# Nanobody variants against a bacterial CSD domain-containing protein

Target, a bacterial CSD domain-containing protein: MPTGKIKWVSQQMGAGFIRSDEGKNVFFRLSAIRSSEMKTIRRGQCVSFDIVENLKSISPTAASVKTSDTMDD

Starting nanobody, numbered sequentially along the chain: EVQLVESGGGLVQPGGSLRLSCAASGFTSEILMSSWVRQAPGKGLEWVADIFPDDGIIYYVDSVKGRFTISRDNAKKSLYLQMNSLRAEDTAVYYCARISLDPASEPPYYHRGQGTLVTVSS

All structures and binding effects here are computed rather than measured.

## Variant 1: F52L

With F52L, the predicted affinity of the binder for the target falls. In the starting design, our first reference, Phe52 of CDR2 rests against the target's Lys7, Trp8 and Phe17. Leucine is also hydrophobic but lacks the flat ring that probably suits the two aromatic neighbors. The variant has no reliable modelled complex, and Phe52 stays.

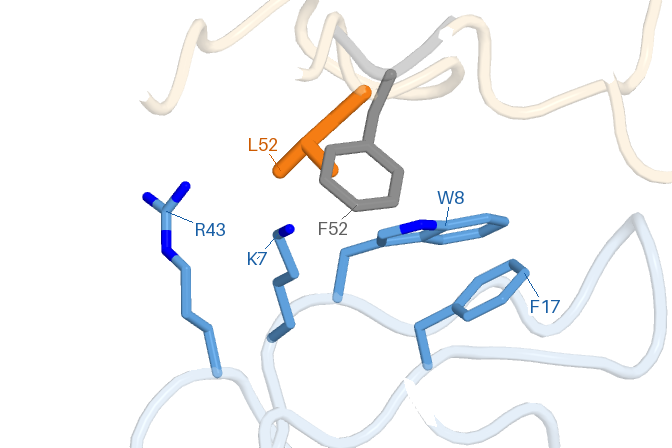
F52L, with the old side chain gray, the new one orange, and target Lys7, Trp8, Phe17 and Arg43 blue. Throughout, dashed lines are the polar contacts of just the one model drawn; the text follows the consensus of the predictions, so the two can differ.

## Variant 2: D50W+P107Y+Y110W

Grafting D50W+P107Y+Y110W onto the reference greatly loosens its predicted grip. Asp50 in CDR2 forms a salt bridge with target Lys7 and a hydrogen bond with target Asn25. In CDR3, Tyr110 lies against target Ile58, while Pro107 has no lasting partner. Losing the salt bridge and adding bulk could both hurt, but the variant cannot be placed reliably, so the cause stays open.

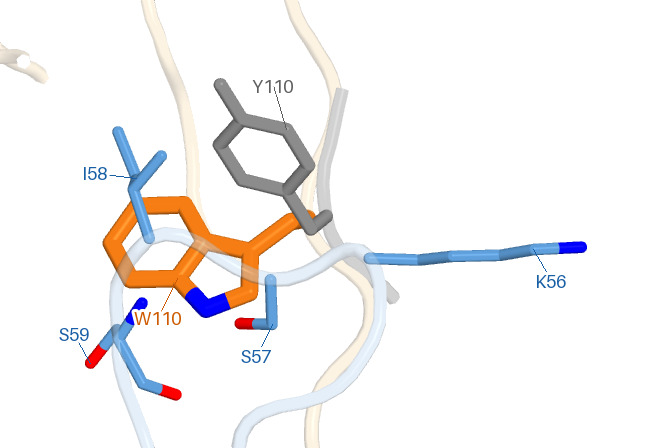
Y110W laid onto the reference complex, near target Lys56, Ser57, Ile58 and Ser59.

## Variant 3: D102S

One would expect the D102S variant to bind much more tightly than the reference. Asp102 in CDR3 holds no steady contact, whereas serine hydrogen-bonds to target Arg29 through both backbone and side chain. The binder's Pro103 gains a backbone hydrogen bond to that arginine, and its Glu30 meets target Met13. Aspartate might seem the natural partner for arginine, but geometry apparently matters more than charge here. This variant becomes the reference.

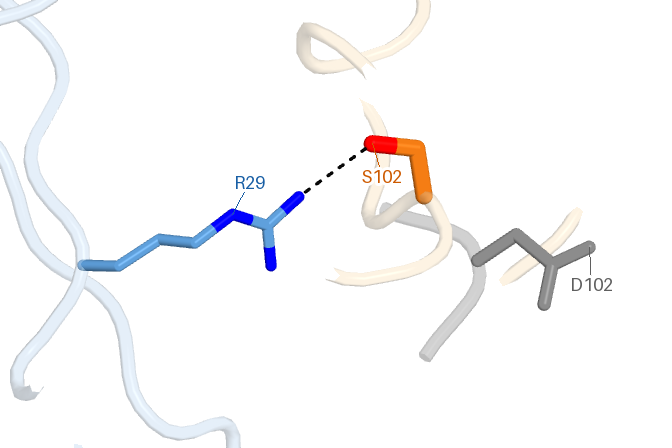
D102S beside target Arg29.

## Variant 4: D54F

In simulations of the complex, the D54F variant is predicted to bind more favorably than the reference. Asp54 in CDR2 hydrogen-bonds to target Trp8; phenylalanine instead lies against target Gln12 and Met13. The binder's Asp55 takes over the bond to Trp8, and its Tyr59 trades a hydrogen bond with target Lys7's backbone for one with target Arg19. The loop plausibly gains nonpolar contact while keeping a polar partner for the tryptophan. D54F is carried forward.

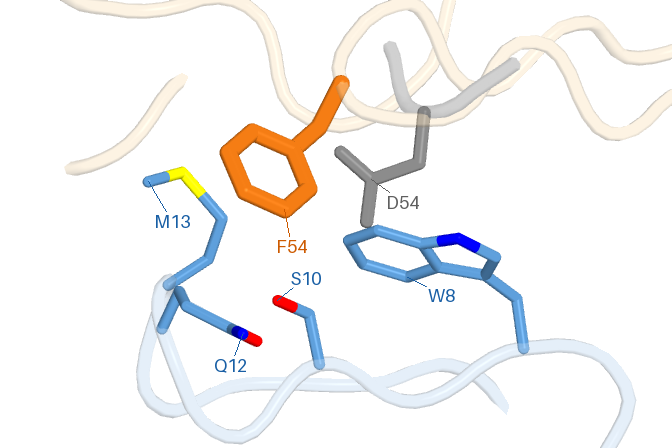
D54F near target Trp8, Ser10, Gln12 and Met13, with the old binder laid onto the new complex.

## Variant 5: I99T+P107L+P108A

Against the reference, I99T+P107L+P108A is predicted to make a poorer binder. Within CDR3, Thr99 still touches target Phe17, Leu107 reaches target Ile58, and Ala108 stays on target Phe27 while adding a backbone hydrogen bond with target Ser59. However, the framework's Val37, Leu45 and Trp47 all lose Ile58. That loss, or the flexibility that comes with removing prolines, may outweigh the new contacts.

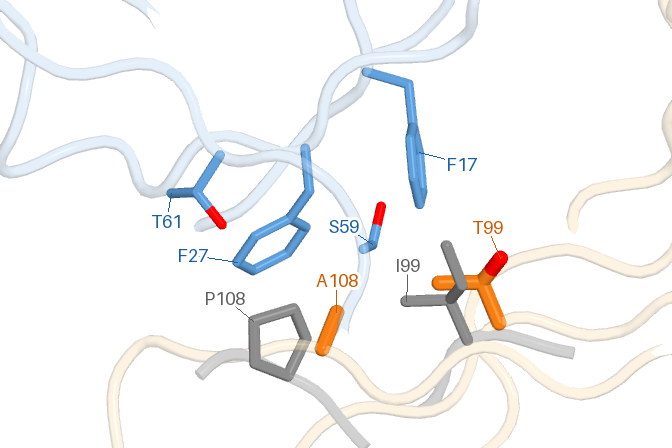
P108A and I99T with target Phe17, Phe27, Ser59 and Thr61.

## Variant 6: S35H+I57K+I99H

With S35H+I57K+I99H, computed affinity falls sharply. Ser35 in CDR1 only grazes target Asn25, and histidine there finds no steady partner. The binder's Lys57 and His99 still touch target Trp8 and Phe17 respectively, as the isoleucines do, while its Tyr59 loses the hydrogen bond to target Arg19. Burying more polar groups may be costly, but these modest contact shifts do not explain so large a drop.

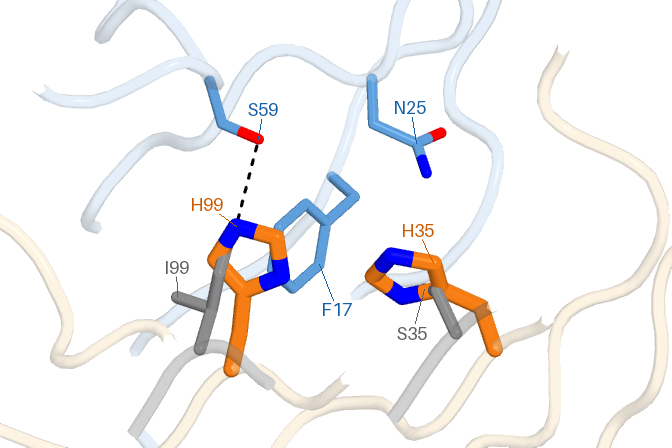
I99H and S35H with target Phe17, Asn25 and Ser59.

## Variant 7: E30I+Y59W+Y110F

Adding E30I+Y59W+Y110F to the reference improves its modelled grip. Ile30 in CDR1 touches target Met13 less than glutamate does. Trp59 in CDR2 stays against target Lys7 and Arg19 without tyrosine's hydrogen bond, and Phe110 in CDR3 keeps target Ser57 and Ile58. A broad indole ring may suit those long, positively charged side chains, but no single change can be credited. All three enter the reference.

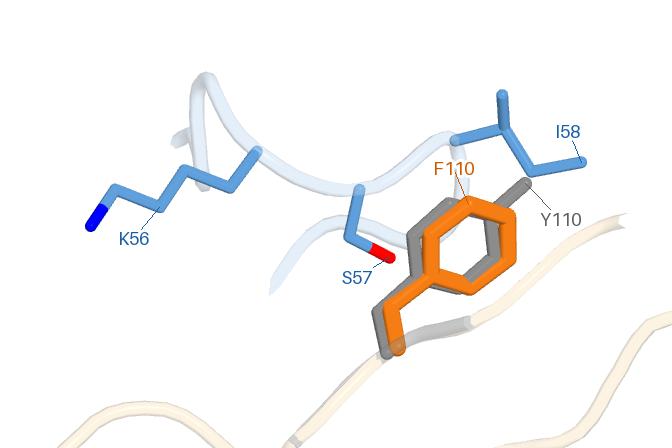
Y110F beside target Lys56, Ser57 and Ile58.

## Variant 8: S102N

The S102N variant is expected to bind more weakly than the reference. The hydrogen bonds from binder Ser102 to target Arg29 disappear, along with the backbone bond from neighboring Pro103. Asparagine can form hydrogen bonds too, but its larger amide probably fits poorly where serine's short hydroxyl sits. Ser102 stays.

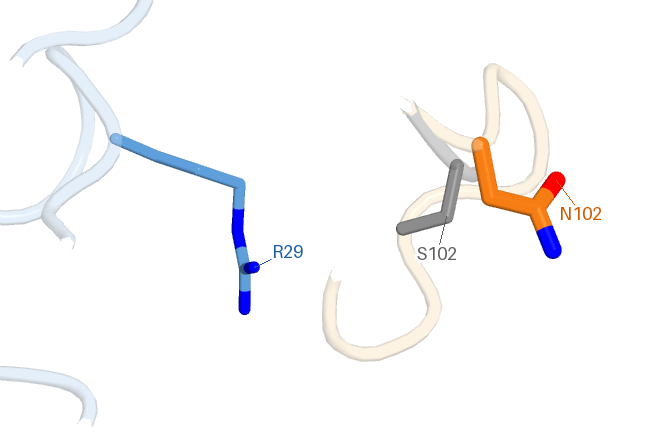
S102N beside target Arg29.

## Variant 9: L32R

In simulations, the computed binding of the L32R variant is far less favorable than that of the reference. Leu32 in CDR1 nestles among target Met13, Phe17 and Phe27, whereas arginine makes no stable contact. The binder's Met33 and Asp50 also lose their interactions with target Asn25. The likely problem is that this hydrophobic patch offers nothing to repay the cost of stripping water from a charged group.

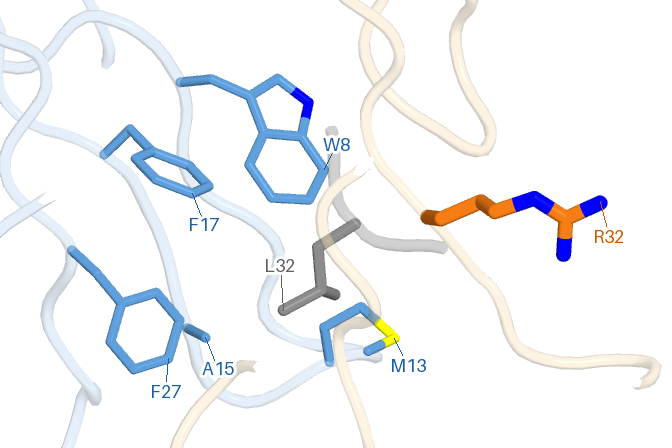
L32R with target Trp8, Met13, Ala15, Phe17 and Phe27.

## Variant 10: F52M+P103W+P108F

Against the reference, F52M+P103W+P108F is predicted to leave a much poorer binder. It removes the CDR2 ring facing target Lys7, Trp8 and Phe17, and puts bulky aromatics in place of the CDR3 prolines that meet target Arg29 and Phe27. No trustworthy complex emerges, so lost ring contacts and a distorted loop remain possibilities only.

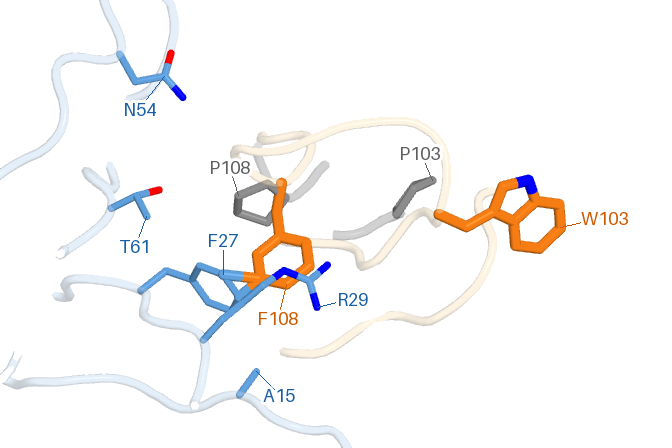
P108F and P103W with target Ala15, Phe27, Arg29, Asn54 and Thr61.

## Variant 11: F54D

With F54D, predicted affinity falls. Restoring aspartate to this CDR2 position recovers its hydrogen bond to target Trp8 but gives up the contacts with target Gln12 and Met13. The reversal agrees with variant 4 on a newer background: nonpolar contact seems worth more here than that hydrogen bond. Phe54 stays.

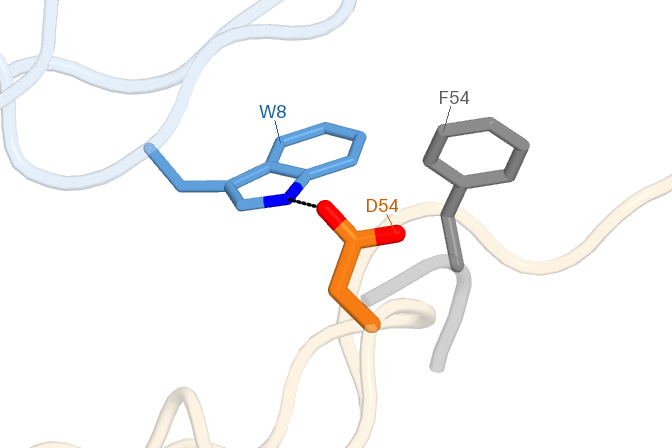
F54D near target Trp8, with the old binder laid onto the new complex.

## Variant 12: F54I

Grafting F54I onto the reference leaves its computed grip about the same. Isoleucine keeps target Met13 and touches target Trp8 in place of Gln12. Read alongside the aspartate result, this suggests that binder position 54 benefits from a hydrophobic side chain, which need not be aromatic. The reference keeps phenylalanine.

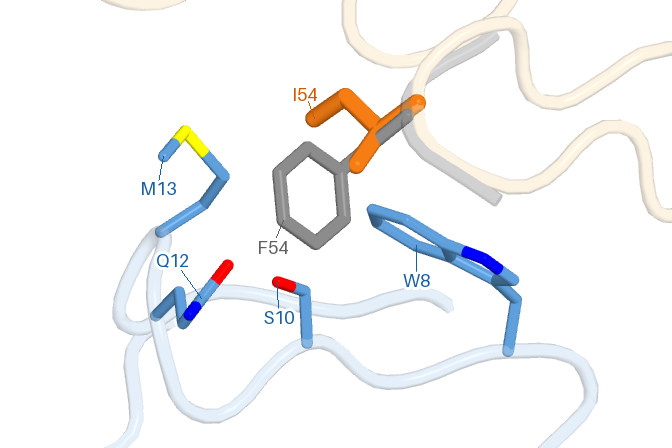
F54I with target Trp8, Ser10, Gln12 and Met13.

## Variant 13: S35Y+I57L+S102K

One would expect the S35Y+I57L+S102K variant to bind far more weakly than the reference. It enlarges a small CDR1 residue near target Asn25, reshapes a CDR2 contact with target Trp8, and replaces the serine bonded to target Arg29. Repulsion between lysine and that arginine is plausible, as is crowding by tyrosine, but the modelled arrangement is too uncertain to tell.

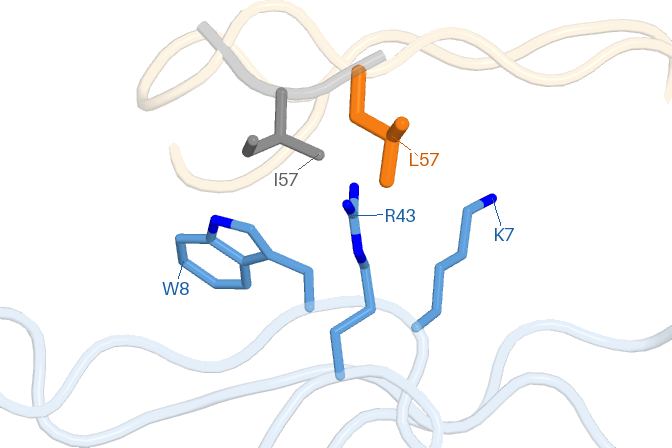
I57L with target Lys7, Trp8 and Arg43.

## Variant 14: F52V+I57D+S102D

In simulations, the F52V+I57D+S102D variant is predicted to bind much less favorably than the reference. Its contacts cannot be assigned with confidence. The binder's Phe52 and Ile57 normally lie against target Trp8, and here one shrinks while the other becomes charged. S102D also undoes the change that brought serine to target Arg29. Variants 1 and 3 cast suspicion on positions 52 and 102, though their shares are unknown.

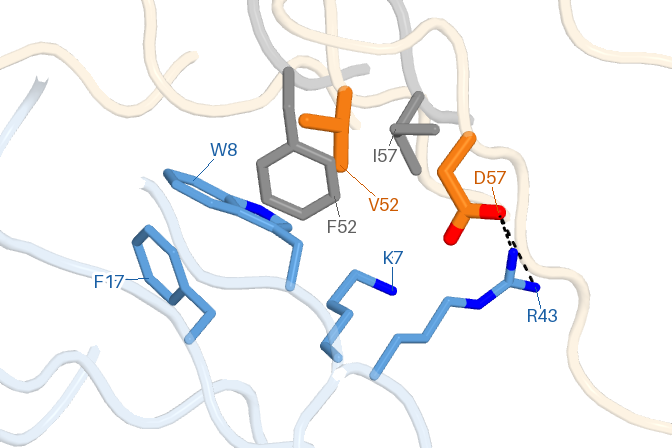
F52V and I57D with target Lys7, Trp8, Phe17 and Arg43.

## Variant 15: A104R

Against the reference, A104R is predicted to leave binding essentially unchanged. Alanine and arginine at this CDR3 position both merely brush target Arg29. The long side chain can presumably keep its charge in water, so being near a like charge need not carry a penalty. Ala104 stays.

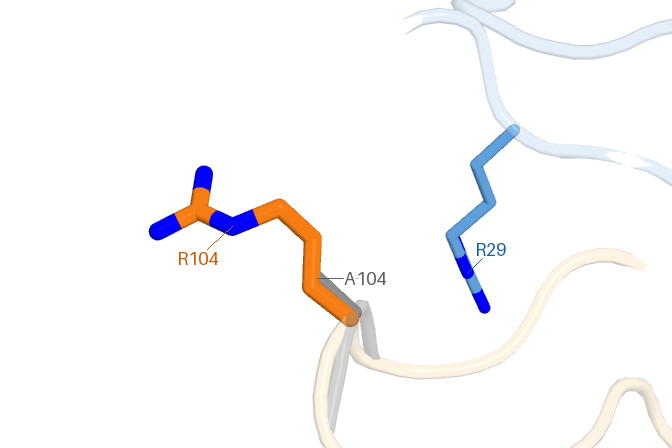
A104R beside target Arg29.

## Variant 16: I30D

With I30D, modelled affinity stays about where it was. Aspartate sits more fully against target Met13 than isoleucine does, and binder Leu32 adds contacts with target Trp8 and Ala15. Tolerance of such different chemistry suggests that this CDR1 position matters little, and that variant 7 may owe more to its other changes. Ile30 stays.

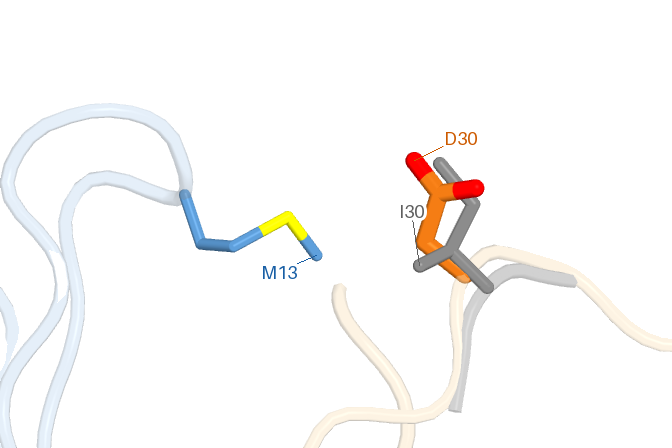
I30D beside target Met13.

## Variant 17: P103N

Introducing P103N into the reference greatly loosens its predicted grip. Asparagine loses proline's backbone hydrogen bond to target Arg29, and binder Ser102 lets go of that arginine too. A new backbone bond from binder Ala104 apparently cannot compensate. Proline restricts the backbone, so it probably holds this stretch of CDR3 in the shape that receives Arg29.

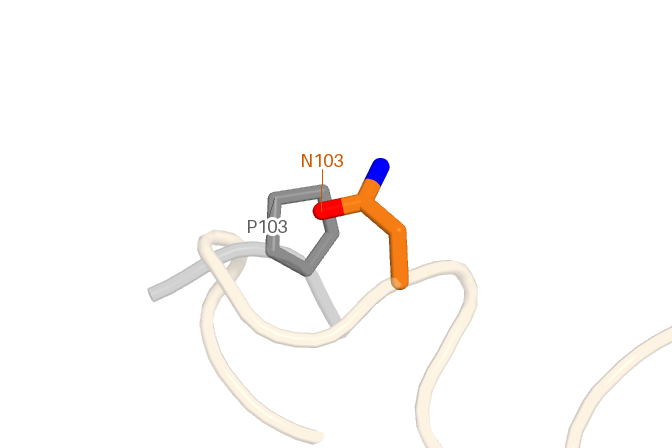
P103N, with no target residue close enough to be drawn.

## Variant 18: I99H

One would expect the I99H variant to bind about as tightly as the reference. Histidine keeps this CDR3 position on target Phe17 and adds hydrogen bonds to target Ser57 and Ser59, but binder Leu32 loses target Phe17 and Phe27. The gains and losses may cancel. I99H alone therefore seems unlikely to explain variant 6, although the backgrounds differ. Ile99 stays.

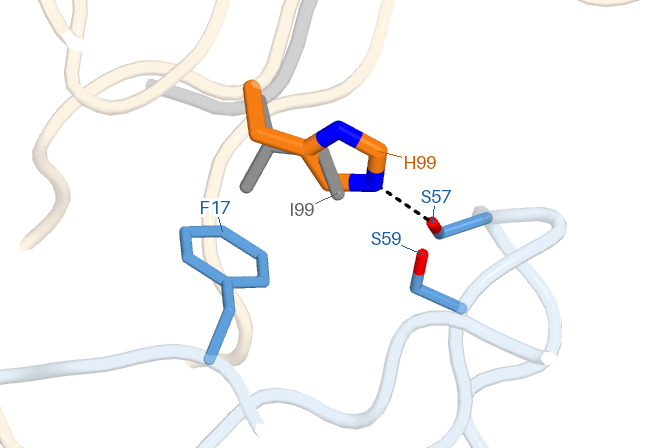
I99H with target Phe17, Ser57 and Ser59.

## The final design: E30I+D54F+Y59W+D102S+Y110F

Variant 7, which also carries the changes from variants 3 and 4, is the best of the series. It is predicted to bind far better than the start, and its interface is modelled with confidence.

Final sequence: EVQLVESGGGLVQPGGSLRLSCAASGFTSIILMSSWVRQAPGKGLEWVADIFPFDGIIWYVDSVKGRFTISRDNAKKSLYLQMNSLRAEDTAVYYCARISLSPASEPPYFHRGQGTLVTVSS

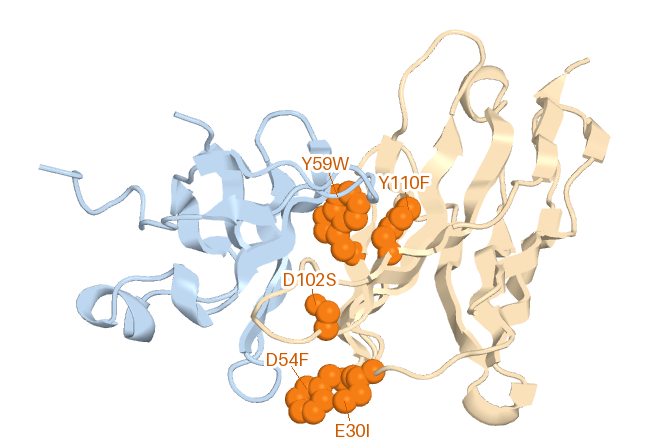
The whole final complex, with the target pale blue, the binder pale orange, and side chains that differ from the start as orange spheres.

## What this target wants from a binder

The predictions favor hydrophobic cover over the target's Trp8, Met13, Phe17 and Phe27. On the binder, that means leucine at 32, a phenylalanine ring at 52, and a nonpolar residue such as phenylalanine or isoleucine at 54. They also favor a CDR3 shaped to hydrogen-bond with target Arg29, using a small serine at 102 and a rigid proline at 103.

Other features have support only from modelled contacts and combined changes: binder Asp50 paired with target Lys7, Trp59 against target Lys7 and Arg19, Pro108 on target Phe27, and Phe110 joining the hydrophobic framework around target Ile58. Binder positions 30, 99 and 104 tolerate the single changes tried.

The predictions argue against arginine at binder position 32, leucine at 52, aspartate at 54, aspartate or asparagine at 102, and asparagine at 103. They favor keeping the existing hydrophobic contacts and loop shape over adding hydrogen bonds at their expense.